Biochemist: A methionine sits on an exposed strand of our target, a DUF3833 domain-containing protein from the Erythrobacter/Porphyrobacter group, and a 70-residue minibinder is modelled over it.

The target sequence is: MSRRALALLAPLALLPGGCVSTPDAATPIAQAETPRFDPFVFFLGPSRGEGVLDKVLSDPVAVAVESRGRIMIARHHQASWDAPDTRLLVLDQTVREEGKPPRERQWRLTEIAPGRYEGSLTDAIGPVTGRAEGNRLVLEYRMEGSFKVRQELTLSEDGTRAHNVLKVSQLGVTVAVLVEDIVRG

The starting binder is: MEFDLYFISPDGKRPKVKAVGILEDEDGNVFLRAIDPDTGEIVTLKIDPATQDFLRTLKRRFEREEAAAA

Modelled complex:
């Protein structure tokens, strides 16, 4: 019997679990003056994000986020004709991080002035704040454990995609980064 | 007070609720006073906790706007 029969042992897998490459869809979008990022337009209805989360002392992991947005608009009958309506965005998300069970969270955002937002997020400590400038939206909030989170979302030219760079810091040190592409629909 | 609430759905439909008040009880629960479009009667609607904070914000804003108009 030749040694070739013994050489049929299966080759080792080259991509063990926990080693992932950055998705190609993580290509940055340039900041521009237009289209203006309106989260009430972008997040209305379904959207899906895919990205890679890189935490200190951990291998990068894949993350998928399914989002479902709805809007309530209130118009006061006594408001002046040029007063903006008050808008509420409610955005429900299912977050799937590789190696963990799915988790649910909810955003609530109100526009307090043109391009200025305040609201809440599940498990956040205190308010979420947001600012839009050109095609970019910046969201900031805090989490338990002295974590600060900053998300920079940049809207594509045709308005159908957003590139999200989310950074988590603790005591001034960046401890996690998520890079994600979000597609409407 | 009087205001309209519009619900924006992904299919483009925009149902409207005519509201005539926002009430807060002793325990801090917030209720919407609305006109039933079929009967014209005023009904008091129980509102989920996530929406109650928004209604509190509306109440304070609209009361301020009404006071400024007086």
């Amino acid at each position: 019997m030749s040694r070739r029969a013994l050489a049929l042992l299966a080759p080792l897998a080259l991509l063990p679990g926990g080693c992932v490459s950055t998705p190609d869809a993580a290509t940055p979008i340039a900041q521009a003056e237009t289209p203006r990022f309106d989260p009430f337009v972008f997040f209305l209805g379904p959207s899906r994000g895919e990205g890679v989360l890189d935490k200190v002392l951990s291998d990068p992991v894949a993350v998928a986020v399914e989002s479902r947005g709805r809007i309530m608009i209130a118009r006061h009958h006594q408001a002046s004709w040029d007063a903006p309506d008050t808008r509420l965005l409610v955005l429900d998300q299912t977050v799937r991080e590789e190696g963990k069970p799915p988790r649910e969270r909810q955003w609530r955002l109100t526009e307090i002035a043109p391009g200025r937002y305040e609201g809440s997020l599940t498990d956040a400590i205190g308010p979420v704040t947001g600012r839009a400038e050109g095609n970019r939206l910046v969201l900031e909030y805090r989490m338990e454990g002295s974590f600060k989170v900053r998300q920079e979302l940049t809207l594509s030219e045709d308005g159908t995609r957003a590139h999200n760079v989310l950074k988590v810091s603790q005591l001034g040190v960046t401890v996690a980064v998520l890079v994600e592409d979000i597609v409407r629909g | 007070m009087e205001f309209d609430l519009y619900f924006i759905s992904p299919d483009g439909k925009r149902p409207k609720v005519k509201a005539v008040g926002i009430l807060e009880d002793e325990d801090g629960n917030v209720f919407l006073r609305a006109i039933d479009p079929d009967t014209g009667e005023i009904v008091t609607l129980k509102i989920d906790p996530a929406t109650q904070d928004f209604l509190r914000t509306l109440k304070r804003r609209f009361e301020r706007e009404e006071a400024a108009a007086a």

Structural biologist: That is the target's Met72, covered by the binder's Leu5, Phe7, Thr51 and Phe54. The binder's first strand pairs with the target backbone from Ile71 to His77, and its helix lies alongside. All the structures and binding effects we discuss are computed predictions, not experimental findings.

Biochemist: Let's compare each candidate with the parent, the best design so far. Will the target be bound less tightly after E66L?

Structural biologist: Yes, much less tightly, by prediction. Glu66, on the binder's helix, hydrogen-bonds to the target's His76 and rests against it and Gln78. Leucine cannot make that bond, which may be why the candidate has no reliable placement.

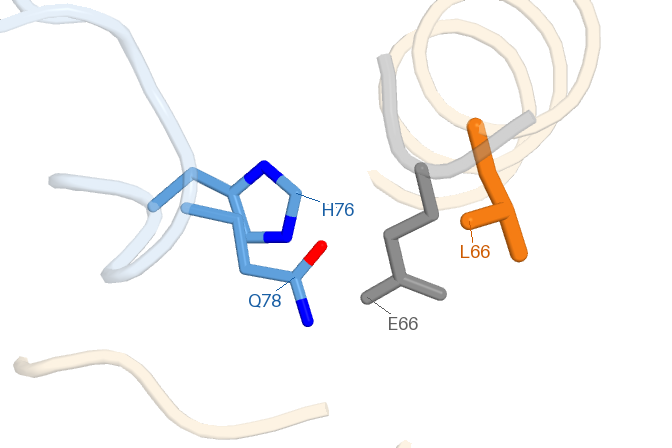
E66L overlaid on the parent's pose near His76 and Gln78, with the old side chain gray, the new one orange and target residues blue. Throughout, dashed lines are the polar contacts of just the one model drawn; only those that persist from model to model count as bonds in the text.

Biochemist: Is the L45K/D48E candidate a stronger binder than the parent?

Structural biologist: Yes, it is predicted to be stronger, and becomes the parent. In a binder loop, Asp48 has no steady partner, whereas the longer Glu48 forms a salt bridge with the target's Arg70. Strand position 45 makes no lasting contact either way. The binder's Thr51 also gains target Leu88, while its Arg61 loses a hydrogen bond to the target's Pro84 backbone. The substitutions come together, so neither can take the credit alone.

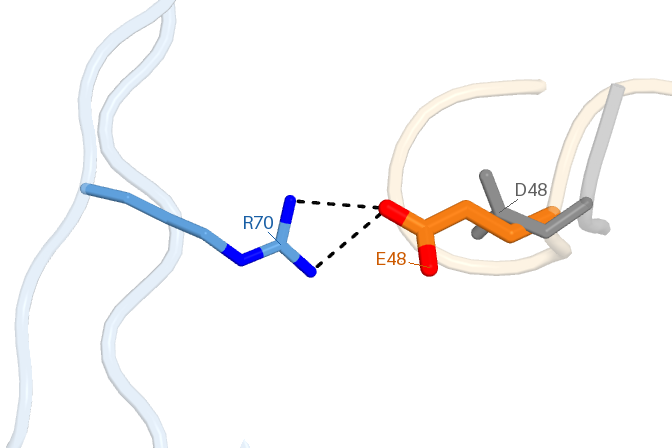
D48E beside the target's Arg70.

Biochemist: I'm thinking about L5Y. Is it worth it?

Structural biologist: Probably not; binding is predicted to fall sharply. Tyrosine keeps leucine's contacts with the target's Met72 and Ala74, but binder Ile8 loses its packing against target Ile71, and binder Leu58 against Ala74. The larger ring probably crowds the space between strand and helix.

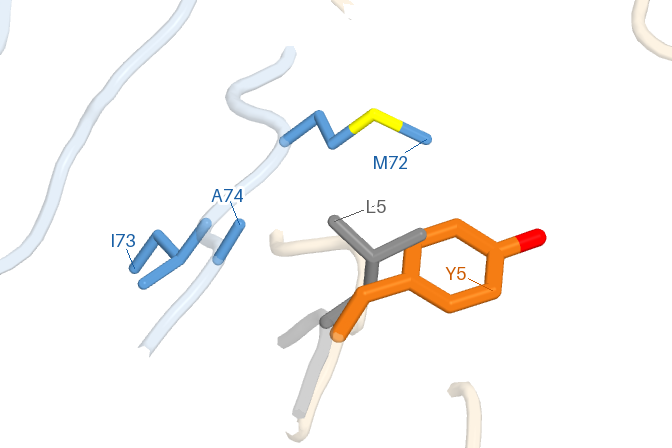
L5Y with the target's Met72, Ile73 and Ala74.

Biochemist: If the binder carried F7I/F62H, would binding get stronger?

Structural biologist: No, it is expected to weaken greatly. In the parent, Phe7 on the strand covers target Met72, and Phe62 on the helix meets target His76. Replacing both phenyl rings leaves no trustworthy bound arrangement, and this candidate cannot separate their effects.

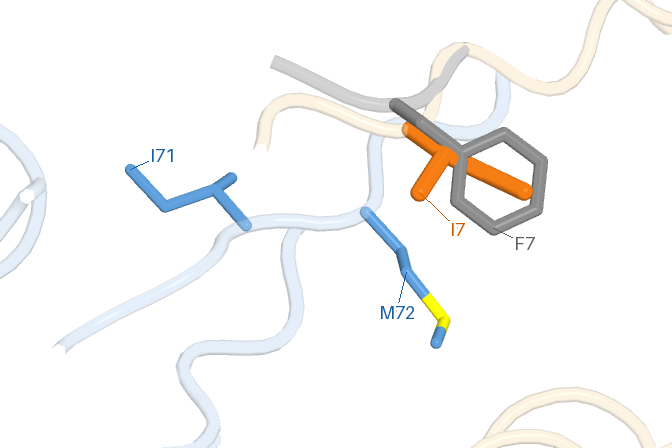
F7I near the target's Ile71 and Met72.

Biochemist: Tell me whether Y6E/E65K leaves binding better or worse.

Structural biologist: Neither; predicted binding is about equal, so the parent stays. Glu6 keeps the backbone bond to target Ile73, trading tyrosine's packing there for a salt bridge with Arg75. Lys65 loses glutamate's bond to target His76 and only grazes Trp81 and Asp82. The binder's Pro10 and Phe62 gain target Arg70 and Trp81 respectively, while its Glu2 lets go of His77. Gains and losses may cancel.

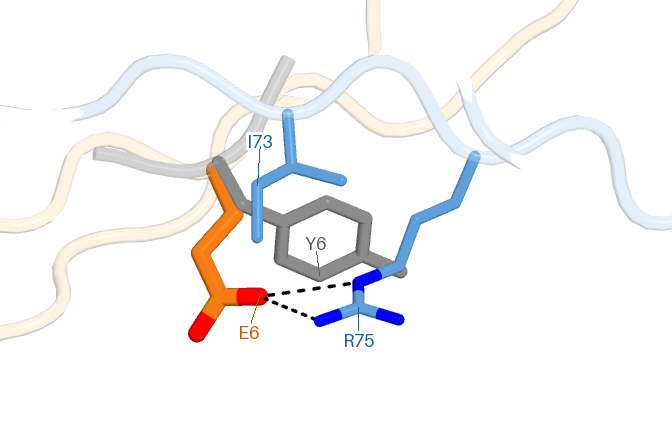
Y6E with the target's Ile73 and Arg75.

Biochemist: Might P10S be expected to bind more poorly?

Structural biologist: No, modelled binding is similar, and the substitution is not kept. Pro10, in the loop after the binder's first strand, rests on target Gly45. Serine just brushes Leu44, Gly45 and Pro46, suggesting that this packing contributes little in this parent.

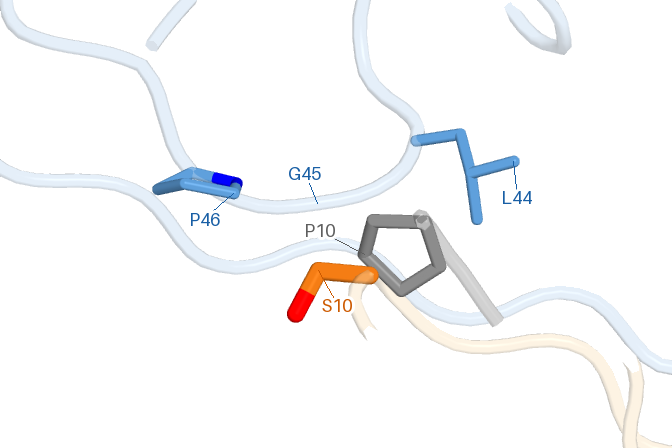
P10S near the target's Leu44, Gly45 and Pro46.

Biochemist: Will the target be held less tightly after D4N/Y6V?

Structural biologist: Yes, the prediction is far weaker binding. Both strand positions keep their backbone bonds, to target Arg75 and Ile73. But Asn4 loses aspartate's hydrogen bond and packing with His77, and Val6 loses tyrosine's packing on Ile73. Binder Glu2 also drops a bond to His77, and binder Glu66 leaves Gln78. Backbone pairing alone appears insufficient.

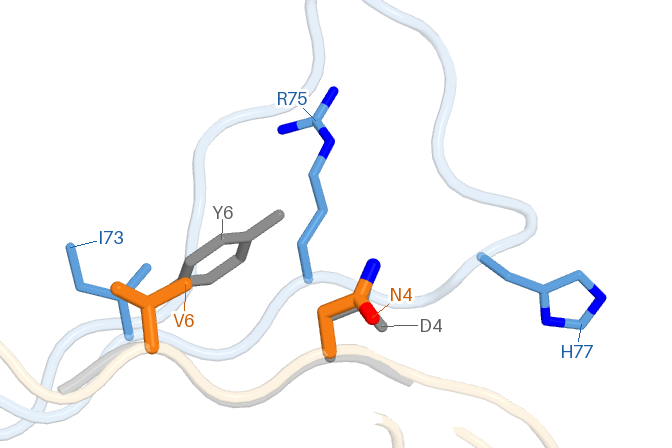
D4N/Y6V with the target's Ile73, Arg75 and His77.

Biochemist: Is T51I/E65L a stronger binder than the parent?

Structural biologist: No, it is computed to be much weaker, with no dependable docking. On the binder's helix, Thr51 fits against target Met72 and Leu88, and Glu65 hydrogen-bonds to His76. Isoleucine may crowd the first site, and leucine cannot bond at the second. Since Y6E/E65K tolerates losing that bond, its loss may not be the explanation.

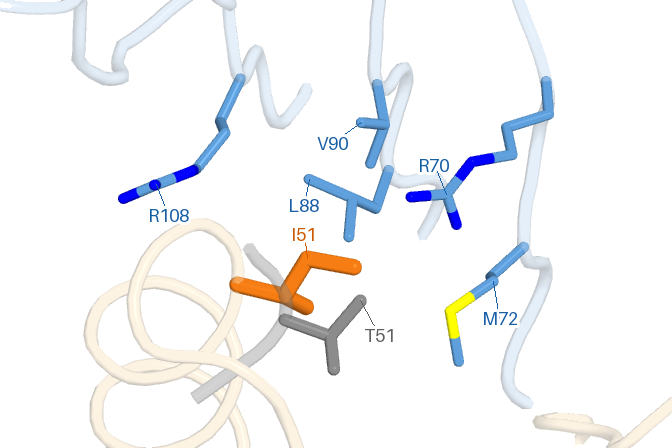
T51I overlaid on the parent's pose, near the target's Met72, Leu88 and Val90.

Biochemist: What about D4Q/P10N? Is that worthwhile?

Structural biologist: Probably not; a large loss is predicted, and the binder's position becomes uncertain. The parent's Asp4 holds target Arg75 and His77, and its Pro10 touches Gly45. A longer, neutral glutamine may suit His77 poorly, though either substitution could be responsible.

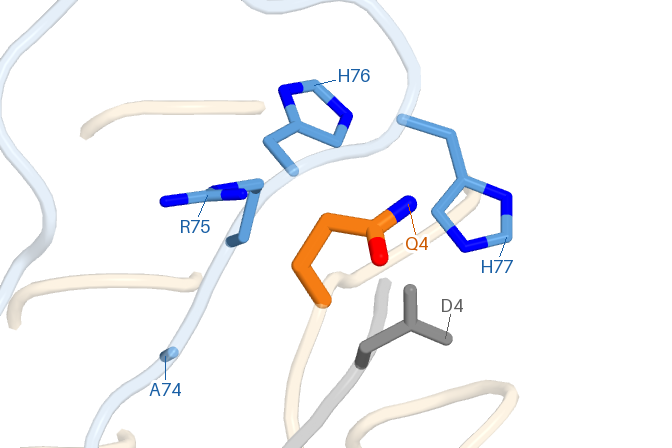
D4Q overlaid on the parent's pose, beside target residues Ala74 to His77.

Biochemist: If the binder carried E66F, would it bind more strongly?

Structural biologist: No, predicted binding weakens severely, and no convincing complex emerges. Phenylalanine offers a broad surface to the target's His76 and Gln78 but, like leucine, lacks glutamate's charge and hydrogen bonding. The position seems to need polar character.

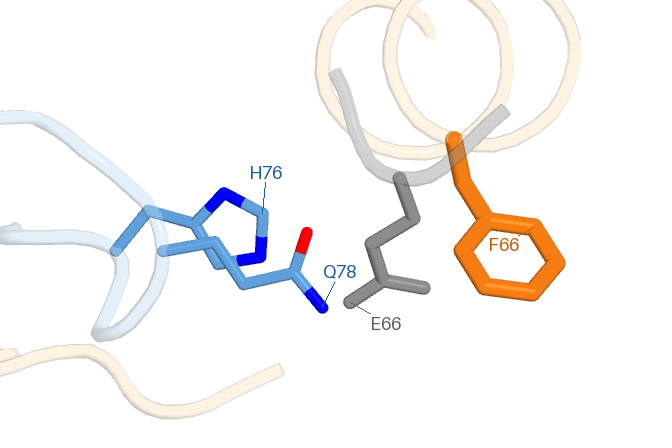
E66F overlaid on the parent's pose, near the target's His76 and Gln78.

Biochemist: Does F62H alone leave binding better or worse?

Structural biologist: Far worse in the prediction, without a settled placement. Phe62 lies against target His76, and a smaller, more polar ring may pack there poorly. This is enough to account for the F7I/F62H result, leaving the effect of F7I unknown.

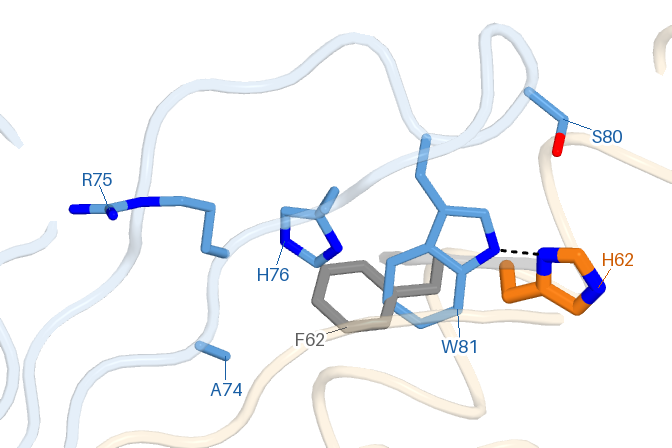
F62H near the target's Ala74, His76 and Trp81.

Biochemist: Might going back with E48D give poorer binding?

Structural biologist: No, binding is expected to be similar, and the parent keeps Glu48. Aspartate loses the salt bridge to target Arg70, and binder Thr51 slips off Leu88. The bridge therefore looks dispensable, and Lys45 may have contributed to the earlier gain.

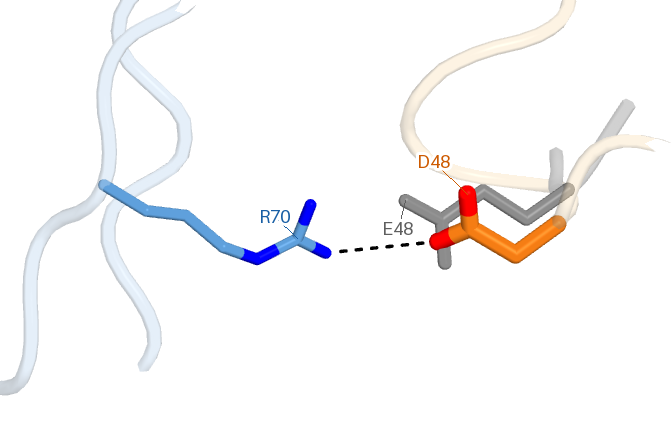
E48D beside the target's Arg70.

Biochemist: Will the target be bound less tightly after E48Q?

Structural biologist: Yes, far less tightly in the model. The binder adopts a different pose, with Gln48 away from target Arg70, lying against Trp81 and hydrogen-bonding to the backbone of Ala83 and Asp85. Since both acids are tolerated, negative charge here may help favor the original orientation even without a steady bridge.

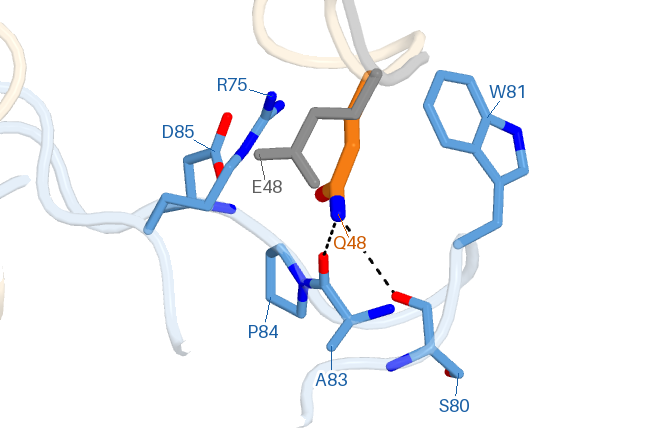
E48Q with the parent overlaid on the new pose, near the target's Trp81, Ala83 and Asp85.

Biochemist: Is the I47M candidate stronger than the parent?

Structural biologist: Yes, stronger binding is predicted, and it becomes the parent. Ile47, in a binder loop, has no stable target contact, while methionine just reaches target Met72. A flexible, unbranched chain may fit that hydrophobic patch better, but so light a touch hardly explains the gain.

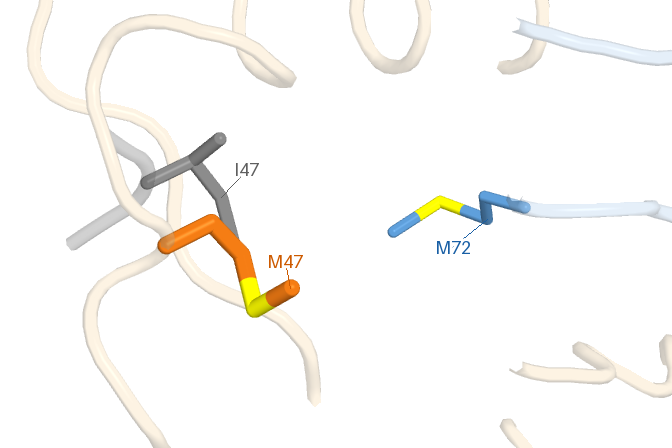
I47M beside the target's Met72.

Biochemist: I'm wondering about P15R. Is it worth making?

Structural biologist: Probably, yes. A large gain is predicted, and it is carried forward. Neither residue at this position in the binder's second strand steadily touches the target. However, binder Pro10 moves from target Gly45 onto Arg68 and Arg70, and binder Ala50 gains contact with Arg108. Replacing proline restores a backbone NH and may let the strand settle, so the benefit is plausibly indirect.

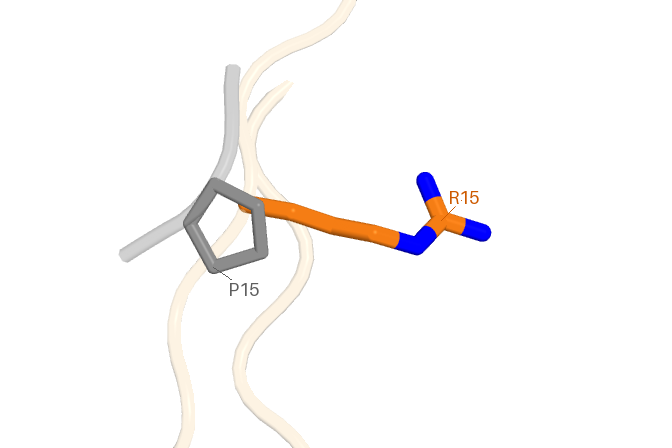
P15R, with no target residue close enough to be drawn.

Biochemist: If the binder now carried P10A, would binding get stronger?

Structural biologist: No, it is predicted to weaken greatly, with no reliable docked structure. Alanine lacks the ring that lies against target Arg68 and Arg70 and stiffens the loop. Serine is tolerated in an earlier parent, so proline may matter more in its new setting, or serine may offer something alanine cannot.

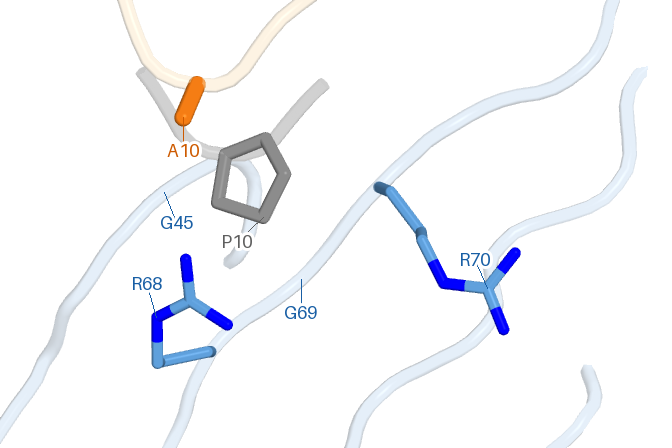
P10A overlaid on the parent's pose, near the target's Gly45, Arg68 and Arg70.

Biochemist: Tell me whether F62Y binds better or worse than the parent.

Structural biologist: Much worse, by prediction, and its placement is unresolved. Tyrosine retains the ring that meets target His76, but its hydroxyl may be hard to accommodate. Together with histidine's result, this suggests a need for a nonpolar ring.

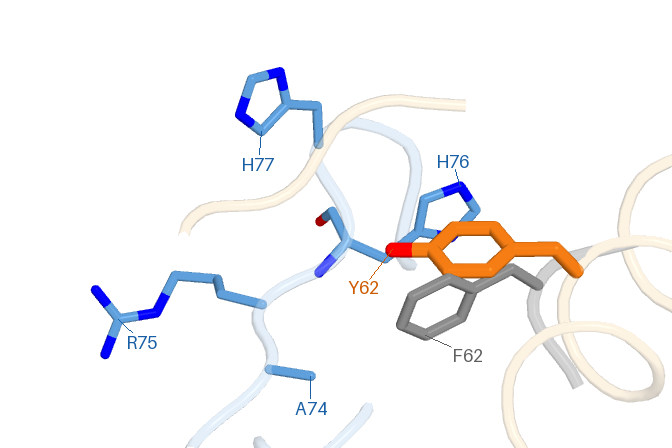
F62Y overlaid on the parent's pose, beside target residues Ala74 to His77.

Biochemist: Might R61T be expected to bind more poorly?

Structural biologist: No, computed binding is similar, and the parent is unchanged. Arg61, on the binder's helix, hydrogen-bonds to target Thr86, while the shorter threonine finds no steady partner. That bond apparently adds little, perhaps because water replaces it readily.

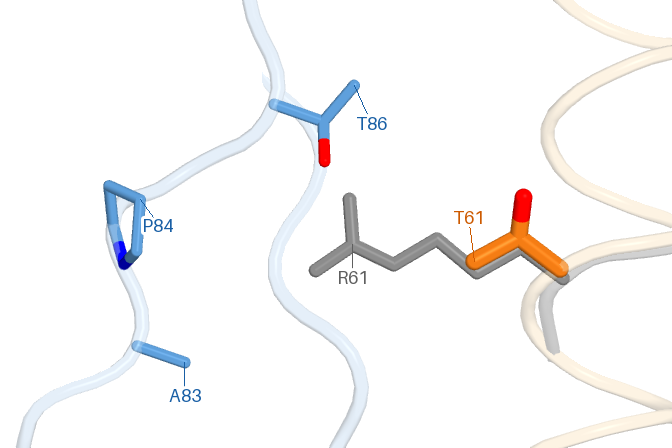
R61T near the target's Ala83, Pro84 and Thr86.

Biochemist: Which design comes out best overall?

Structural biologist: The one carrying P15R/L45K/I47M/D48E, which has a confidently modelled interface and is predicted to bind far better than the start.

Its sequence is: MEFDLYFISPDGKRRKVKAVGILEDEDGNVFLRAIDPDTGEIVTKKMEPATQDFLRTLKRRFEREEAAAA

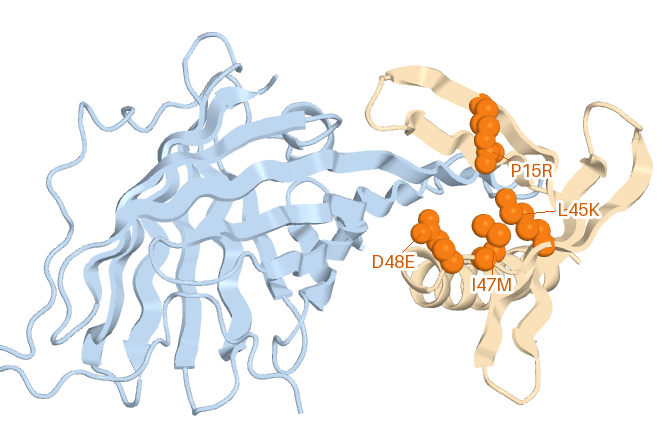
The final complex, with the target pale blue, the binder pale orange and side chains that differ from the start as orange spheres.

Biochemist: So what does this target want from a binder?

Structural biologist: The predictions favor a strand that pairs with the target's Ile71, Ile73, Arg75 and His77 through binder positions 8, 6, 4 and 2, with Asp4 also bonding to His77. They favor a snug, largely hydrophobic cover over target Met72, Ala74 and Leu88, supplied by Leu5, Phe7, Thr51, Phe54 and Leu58. Around target His76, they prefer phenylalanine at binder position 62 and a hydrogen-bonding glutamate at 66. Elsewhere on the binder, they favor an acid at 48, methionine at 47, and arginine at 15 with Pro10 retained, while position 61 looks more forgiving.

They argue against extra bulk at 5, polar rings at 62, hydrophobic replacements at 66 and a neutral amide at 48.